# Designing a minibinder against an N-acetyltransferase

The target is an N-acetyltransferase from Planococcaceae.

Target sequence: MDLIHKPVITGQNLTLRPFKEDDLQAIKISLQDQEVIRLTGSSGEFDEEKVNQWYLTRNSQADRIDLAIVDHETQSVVGEVVVNELDFSSNSMNFRILIGQKGRNKGLGTEALSLITKYLFEEIKLDKITLSVFLFNPRALHLYKKAGFTEEYIERTELNHGEFADEVFMSLSIEQWKQSH

Starting binder: SREERRERIRRLLRRASRKLGRNPGFLDAESEVSAGFARAGGDLRARYEALARVVRALAAGRDDLSPREREILEDLIEDLREIEPLLEEEEQ

A model of the two together, with the target as the first chain:
Amino acid sequence: MDLIHKPVITGQNLTLRPFKEDDLQAIKISLQDQEVIRLTGSSGEFDEEKVNQWYLTRNSQADRIDLAIVDHETQSVVGEVVVNELDFSSNSMNFRILIGQKGRNKGLGTEALSLITKYLFEEIKLDKITLSVFLFNPRALHLYKKAGFTEEYIERTELNHGEFADEVFMSLSIEQWKQSH
Amino acid sequence: SREERRERIRRLLRRASRKLGRNPGFLDAESEVSAGFARAGGDLRARYEALARVVRALAAGRDDLSPREREILEDLIEDLREIEPLLEEEEQ
């Protein structure tokens, strides 16, 4: 298992790659997106220098993989993929995807999911991939079900003070993935 | 049962770590917890201590936090208080 060397994964319409300093402006705009703020419970105010340093240090963090999603059509960063939460007992990791407004409705989420799951099963050699999605995001839930993810449980999660949402936890095993690939 | 308690502790630790990751002001704290969890592996006490260390550091800098960040900090402190007795029971 090699989480230290961050990959460049080139697809048909996007590339997944390590973050660069030039990405920071697009990332900060996406963090100020009203949907992103609502889902994260952010005040919309954050220390830009700390955020910049976080993104610039992603490529050296050995326990996870964080990649920018670069749209081939515009040659711009439109989102990110996060692979984290390594679980040695099940040989699994968690997956998260964020696509900002400029990358939505282009099939990039579907392609990014396909590319990263292939990489995790074939190169990292995981036995299982996990993720979660809020019930109020039926589009993502539908996408994950179509990709073969199955629901494991639902947990009530507090997003903001007094604001709750049902978070659906899902998984895809290497055996299930092989059956459809 | 013992395995149900262990799973509940894992879920509470993950929930706390995700609160950090959902706020841009706490991304560096989340990364530190993530690295600490990886070093701890399956050792639940070590995972708790990795989280607690970061939460204590945030609390020490409370005056520099926004009002929303202070609310999240208070929720994290409550998470630690919920986890600790479960962990003590597990260790008996």
């Amino acid at each position: 298992m090699d989480l230290i060397h961050k990959p460049v994964i080139t697809g048909q319409n996007l590339t997944l790659r390590p973050f660069k300093e030039d990405d920071l402006q697009a990332i900060k705009i996406s963090l100020q997106d009203q949907e992103v703020i609502r889902l994260t419970g952010s005040s919309g105010e954050f220390d830009e220098e700390k955020v910049n340093q976080w993104y610039l240090t992603r490529n050296s963090q050995a326990d996870r993989i964080d990649l920018a999603i670069v749209d081939h059509e515009t040659q711009s960063v439109v989102g990110e993929v996060v692979v984290n939460e390594l679980d040695f007992s099940s040989n699994s990791m968690n997956f998260r995807i964020l696509i900002g407004q400029k990358g939505r409705n282009k099939g990039l989420g579907t392609e990014a999911l396909s590319l990263i799951t292939k990489y995790l099963f074939e190169e990292i050699k995981l036995d299982k991939i996990t993720l979660s999605v809020f019930l109020f995001n039926p589009r993502a839930l539908h996408l994950y079900k179509k990709a073969g993810f199955t629901e494991e449980y639902i947990e009530r999660t507090e997003l903001n003070h007094g604001e709750f949402a049902d978070e659906v936890f899902m998984s895809l095993s290497i055996e299930q993935w092989k059956q459809s690939h | 049962s013992r395995e149900e308690r262990r799973e509940r502790i894992r879920r509470l630790l993950r929930r706390a770590s995700r609160k950090l990751g959902r706020n841009p002001g706490f991304l560096d704290a989340e990364s530190e917890v993530s690295a600490g969890f990886a070093r701890a592996g399956g050792d639940l006490r070590a995972r708790y201590e990795a989280l607690a260390r970061v939460v204590r550091a945030l609390a020490a800098g409370r005056d520099d936090l926004s009002p929303r960040e202070r609310e999240i900090l208070e929720d994290l402190i409550e998470d630690l208080r919920e986890i600790e007795p479960l962990l003590e029971e597990e260790e008996q």

All structures and outcomes described here come from model predictions, and none from experiment.

## Helix 1 and the target's strands

What do R11M and R14Y do to the binder's first helix?

Result: Predicted binding is much weaker than for the template, the best design so far and here the starting binder. M11 rests on target Y153 as the arginine did. Y14 trades a hydrogen bond with target Y153 for one with N94, while binder R18 loses its links to target E85 and N94. Disturbing this polar network may contribute to the loss.

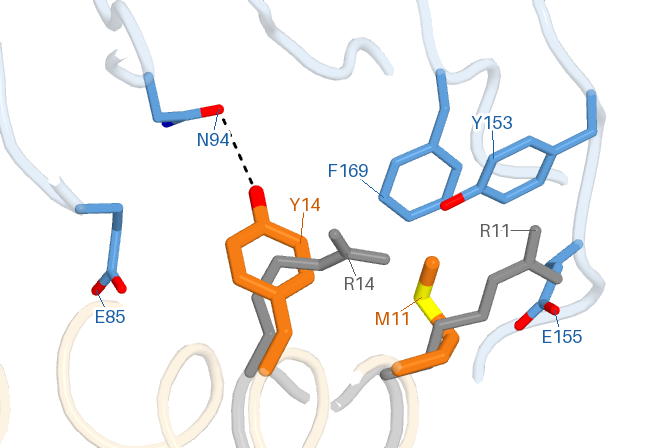
R14Y and R11M near target E85, N94, Y153 and F169, with old side chains gray, new ones orange and target residues blue. Throughout, dashed lines are the polar contacts of just the one model drawn; some don't hold up in repeat predictions, and the text doesn't count them.

How does the same helix take R11Q with R22K?

Result: This candidate is a poorer predicted binder. The shorter Q11 no longer packs on target Y153, and K22, like the arginine before it, only grazes the target. Binder R14 and R68 also lose hydrogen bonds, to target Y153 and N160 respectively.

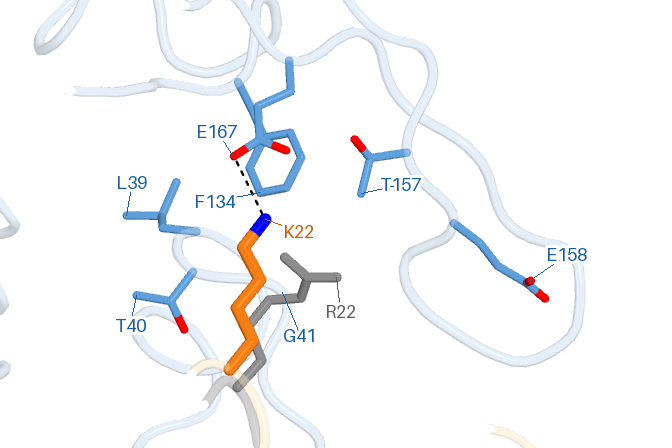
R22K near target T40, G41, T157 and E167.

## Helix 2 and its neighbors

What follows from R22Q in helix 1, E30R in helix 2 and R68L in helix 4?

Result: A large predicted loss, with no reliable binding position. In the template, E30 forms a salt bridge with target R64, and R68 hydrogen-bonds to target N160. Reversing the first charge and removing the second would plausibly break both links.

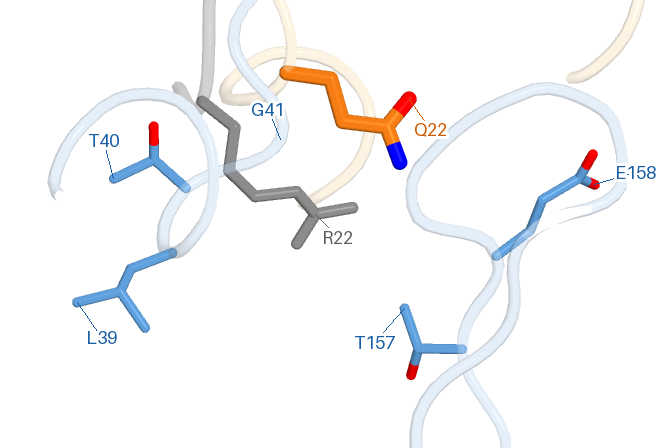
R22Q near target T40, G41 and T157.

And if E30R comes with R22Y and S31T?

Result: Predicted binding is far weaker. Y22 makes a backbone hydrogen bond to target S42, but R30 sits near the like charges of target R64 and R96, suggesting repulsion. The branched T31 loses the serine's hydrogen bonds to target W54, R58 and Q61.

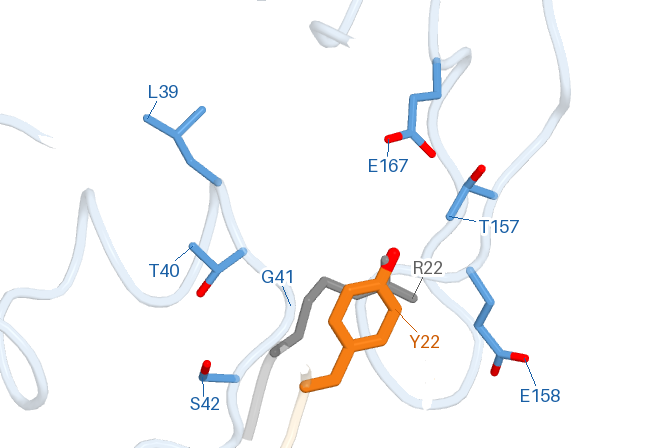
R22Y near target T40, G41, S42 and T157.

What about hydrophobic side chains in helices 1 and 2, with R18M, E30M and S31L?

Result: The set is computed to be highly unfavorable, and the binder cannot be placed confidently. The template's R18 pairs with target E85 and E167 and hydrogen-bonds to N94 and S132. Methionine cannot replace those links, and E30M and S31L remove further polar groups.

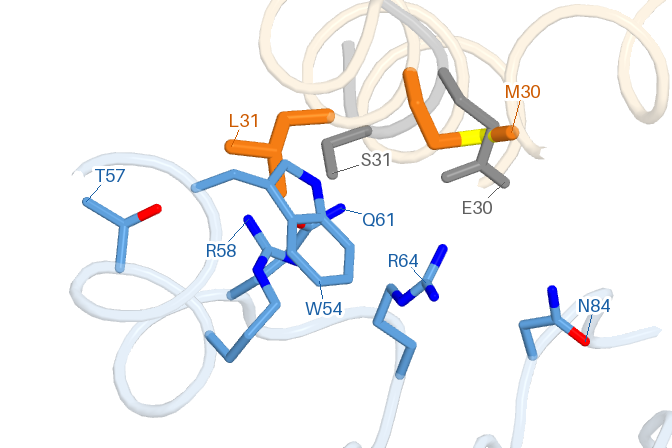
S31L and E30M, laid onto the template's pose, near target W54, R58, Q61 and R64.

## The loop between helices 1 and 2

How does the binder's loop respond to N23H and F26L?

Result: Predicted binding is stronger, and this candidate becomes the template. Neither original residue has a steady target contact. H23 now hydrogen-bonds to the backbone of target E45, and binder D28 gains a salt bridge with target K50. L26 makes no steady contact, though it could influence the loop's shape.

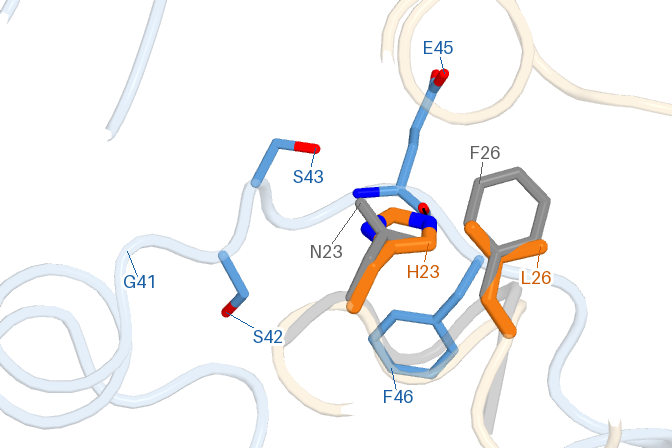
N23H and F26L near target S42, S43, E45 and F46.

What happens with P24L in the loop, L27A just after it and P85G in helix 4?

Result: These substitutions are expected to reduce affinity. L24 keeps target L31 but exchanges F46 for V51. A27 still touches target W54 but loses the backbone hydrogen bond to it, and binder G25 and D28 let go of target K50. Without its rigid proline, the loop may sit differently. Binder position 85 has no steady contact either way.

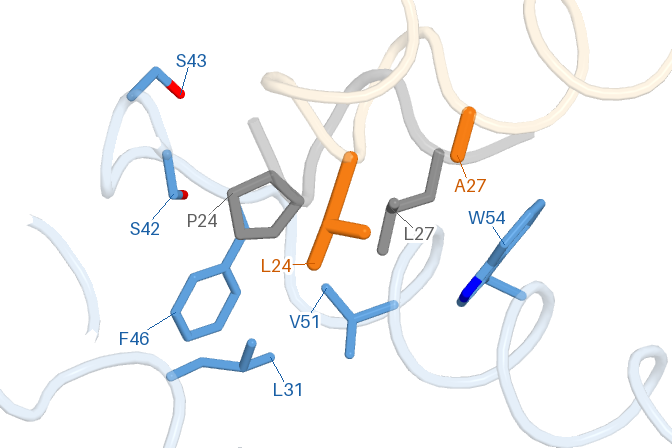
P24L and L27A near target L31, F46, V51 and W54.

## The faces of helices 1 and 2

What do R11Y and R18W in helix 1 bring alongside E30V in helix 2?

Result: A much poorer predicted binder, with no dependable pose. Neither tryptophan nor valine can form the salt bridges that R18 and E30 make with target E85, E167 and R64. As with the methionines, lost charge pairing is a likely cause.

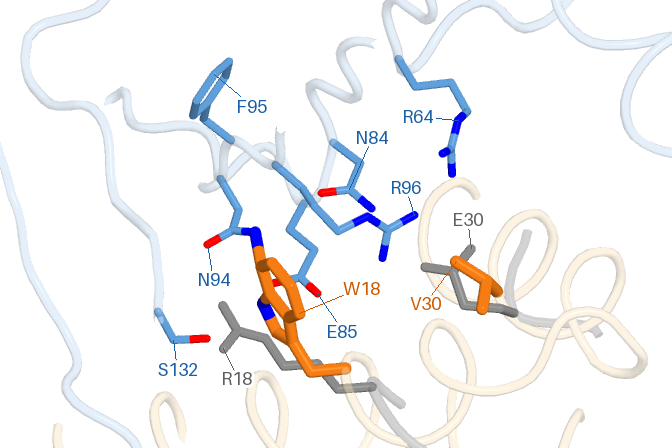
R18W and E30V near target R64, E85, N94 and R96.

How does R15S in helix 1 fare with S31Y in helix 2?

Result: The pair is computed to be unfavorable. S15 gives up the arginine's salt bridge with target E155. Y31 spreads across target W54, Q61, D63 and R64, but the serine's hydrogen bond to W54 disappears, as does binder L27's. A broader contact need not be a better fit.

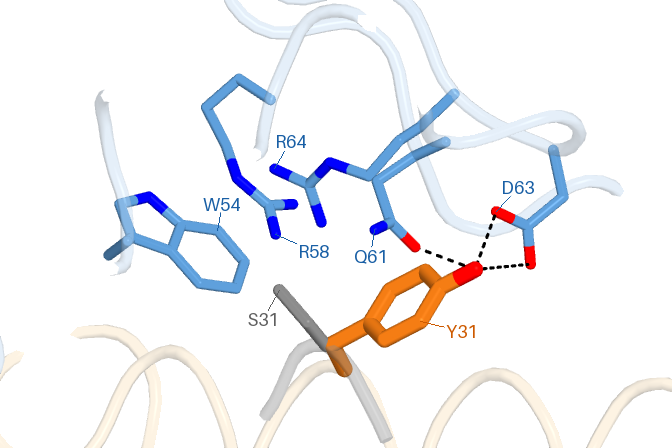
S31Y near target W54, Q61, D63 and R64.

What comes of L27R, S34L and A38V along helix 2?

Result: They are expected to enhance affinity, and all three enter the template. R27 retains the leucine's hold on target W54 and adds a hydrogen bond to Y55 and a salt bridge with E80, despite lying near the positive R96. Arginine offers both a long stem for packing and a charged tip.

Binder positions 34 and 38 both leave target D63: L34 packs on N84 and E85, and V38 on the hydrophobic L86 and F88. Any of the three substitutions could contribute to the gain.

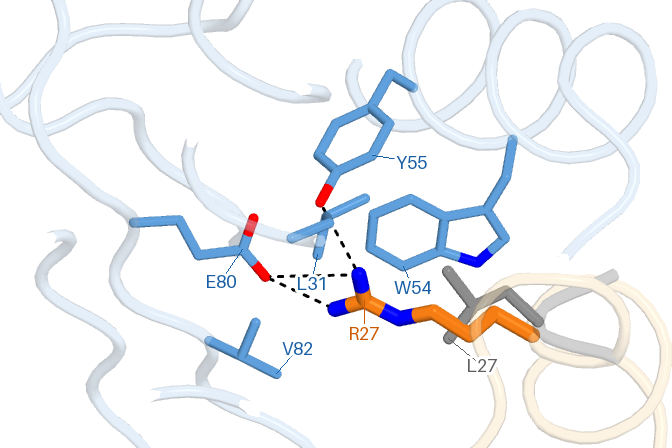
L27R near target W54, Y55 and E80.

## Helix 1, the loop and helix 4

What is the effect of R18K in helix 1 with E71S in helix 4?

Result: A predicted gain, and both substitutions are carried forward. K18 keeps the links to target E85 and N94, drops E167 and S132, and packs on F169. Where the glutamate only brushed target H161, S71 hydrogen-bonds to its backbone. Binder R15 also settles against target E155, R156 and T157. Removing a negative charge near target E158 may help too.

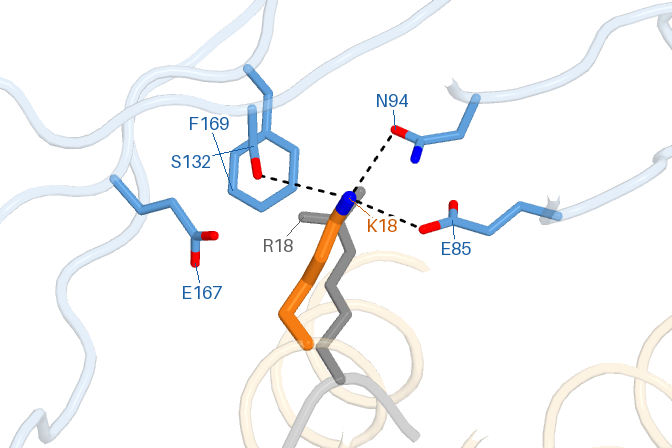
R18K near target E85, N94, E167 and F169.

What do L12V in helix 1 and P24S in the loop do?

Result: Predicted binding is much weaker, and no convincing pose emerges. The template's L12 hardly meets the target, whereas P24 packs on target L31 and F46. Serine offers neither proline's nonpolar ring nor its rigidity, though valine could also unsettle helix 1.

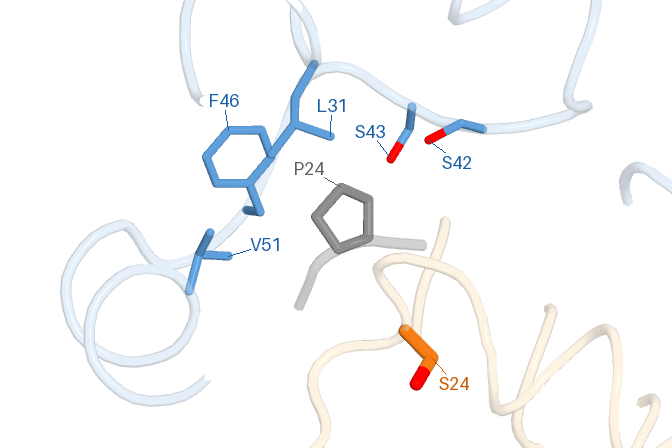
P24S, laid onto the template's pose, near target L31, F46 and V51.

What if K18R and R27L restore two starting residues?

Result: The candidate is a poorer predicted binder than the template. R18 regains target E167 and S132 but loses N94. L27 packs on target W54 and Y55 but lacks the hydrogen bond to Y55 and the salt bridge with E80. This supports K18 and R27 as a pair without separating their effects.

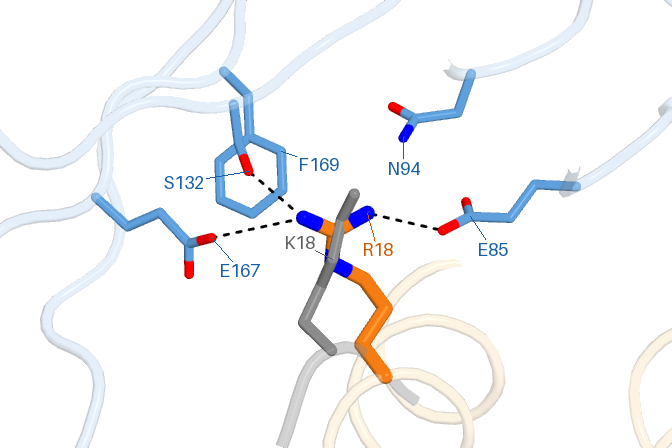
K18R near target E85, N94, S132 and E167.

How do P24I in the loop, V38L in helix 2 and R68W in helix 4 fare?

Result: They are expected to reduce affinity sharply, leaving the binder's placement uncertain. The template's R68 hydrogen-bonds to the backbones of target G41 and L159, a span tryptophan is unlikely to reproduce. The larger I24 and L38 may also fit poorly where proline meets target L31 and F46 and valine meets L86 and F88.

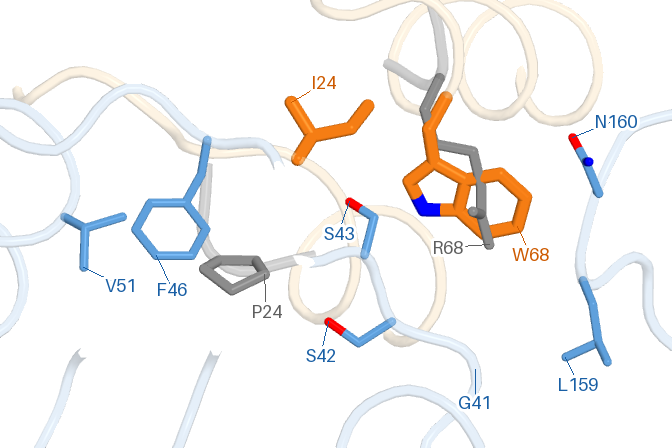
R68W and P24I, laid onto the template's pose, near target G41, S43, F46 and L159.

What about R11Y in helix 1, V38Q in helix 2 and D75E in helix 4?

Result: The predicted loss is large. Y11 packs on target E155 as well as Y153, but the polar Q38 keeps only F88 and loses L86. E75 remains beside the like charge of target E158 and loses the aspartate's hydrogen bond to H161. Binder S31 also loses its bonds to target W54 and R58.

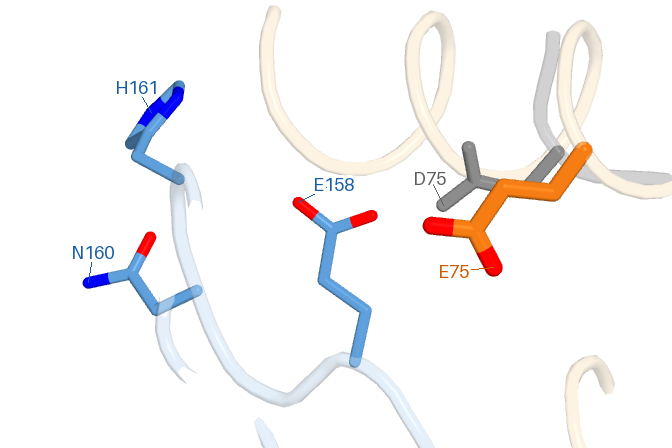
D75E near target E158, N160 and H161.

## The whole interface

The best design carries R18K, N23H, F26L, L27R, S34L, A38V and E71S. It is a far better predicted binder than the start, with a confidently modelled interface.

Final binder: SREERRERIRRLLRRASKKLGRHPGLRDAESEVLAGFVRAGGDLRARYEALARVVRALAAGRDDLSPRERSILEDLIEDLREIEPLLEEEEQ

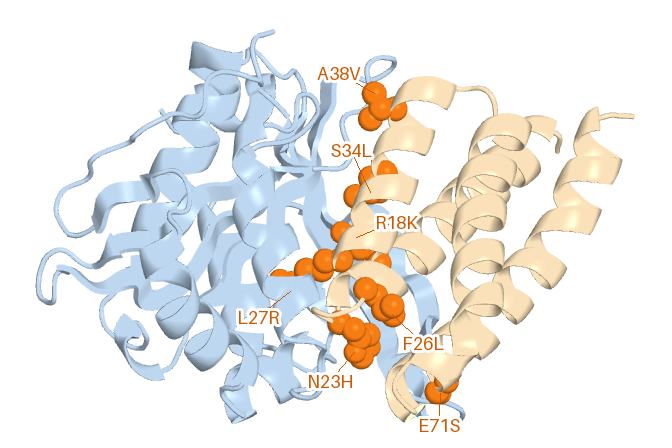
The final complex, with the target pale blue, the binder pale orange and side chains that differ from the start as orange spheres.

Since substitutions always come in groups, each position's preference is an inference. On helix 1, the predictions favor long, positive side chains: R14 and K18 at target E85, R15 at E155, R22 at E167, and R11 resting on Y153. In the loop they favor H23 with L26, and proline at 24 against target L31 and F46.

On helix 2, they favor R27 reaching past target W54 to E80, an acid at 30 facing target R64 or R96, and a small serine at 31 bonding to W54 and R58. Hydrophobic L34 and compact V38 cover the target's stretch from N84 to F88. On helix 4, R68, S71 and D75 supply hydrogen bonds to target G41, L159 and H161.

The predictions argue against removing the charge at binder position 18 or 30, replacing P24, enlarging S31, making V38 larger or polar, and exchanging R68 for a hydrophobic residue.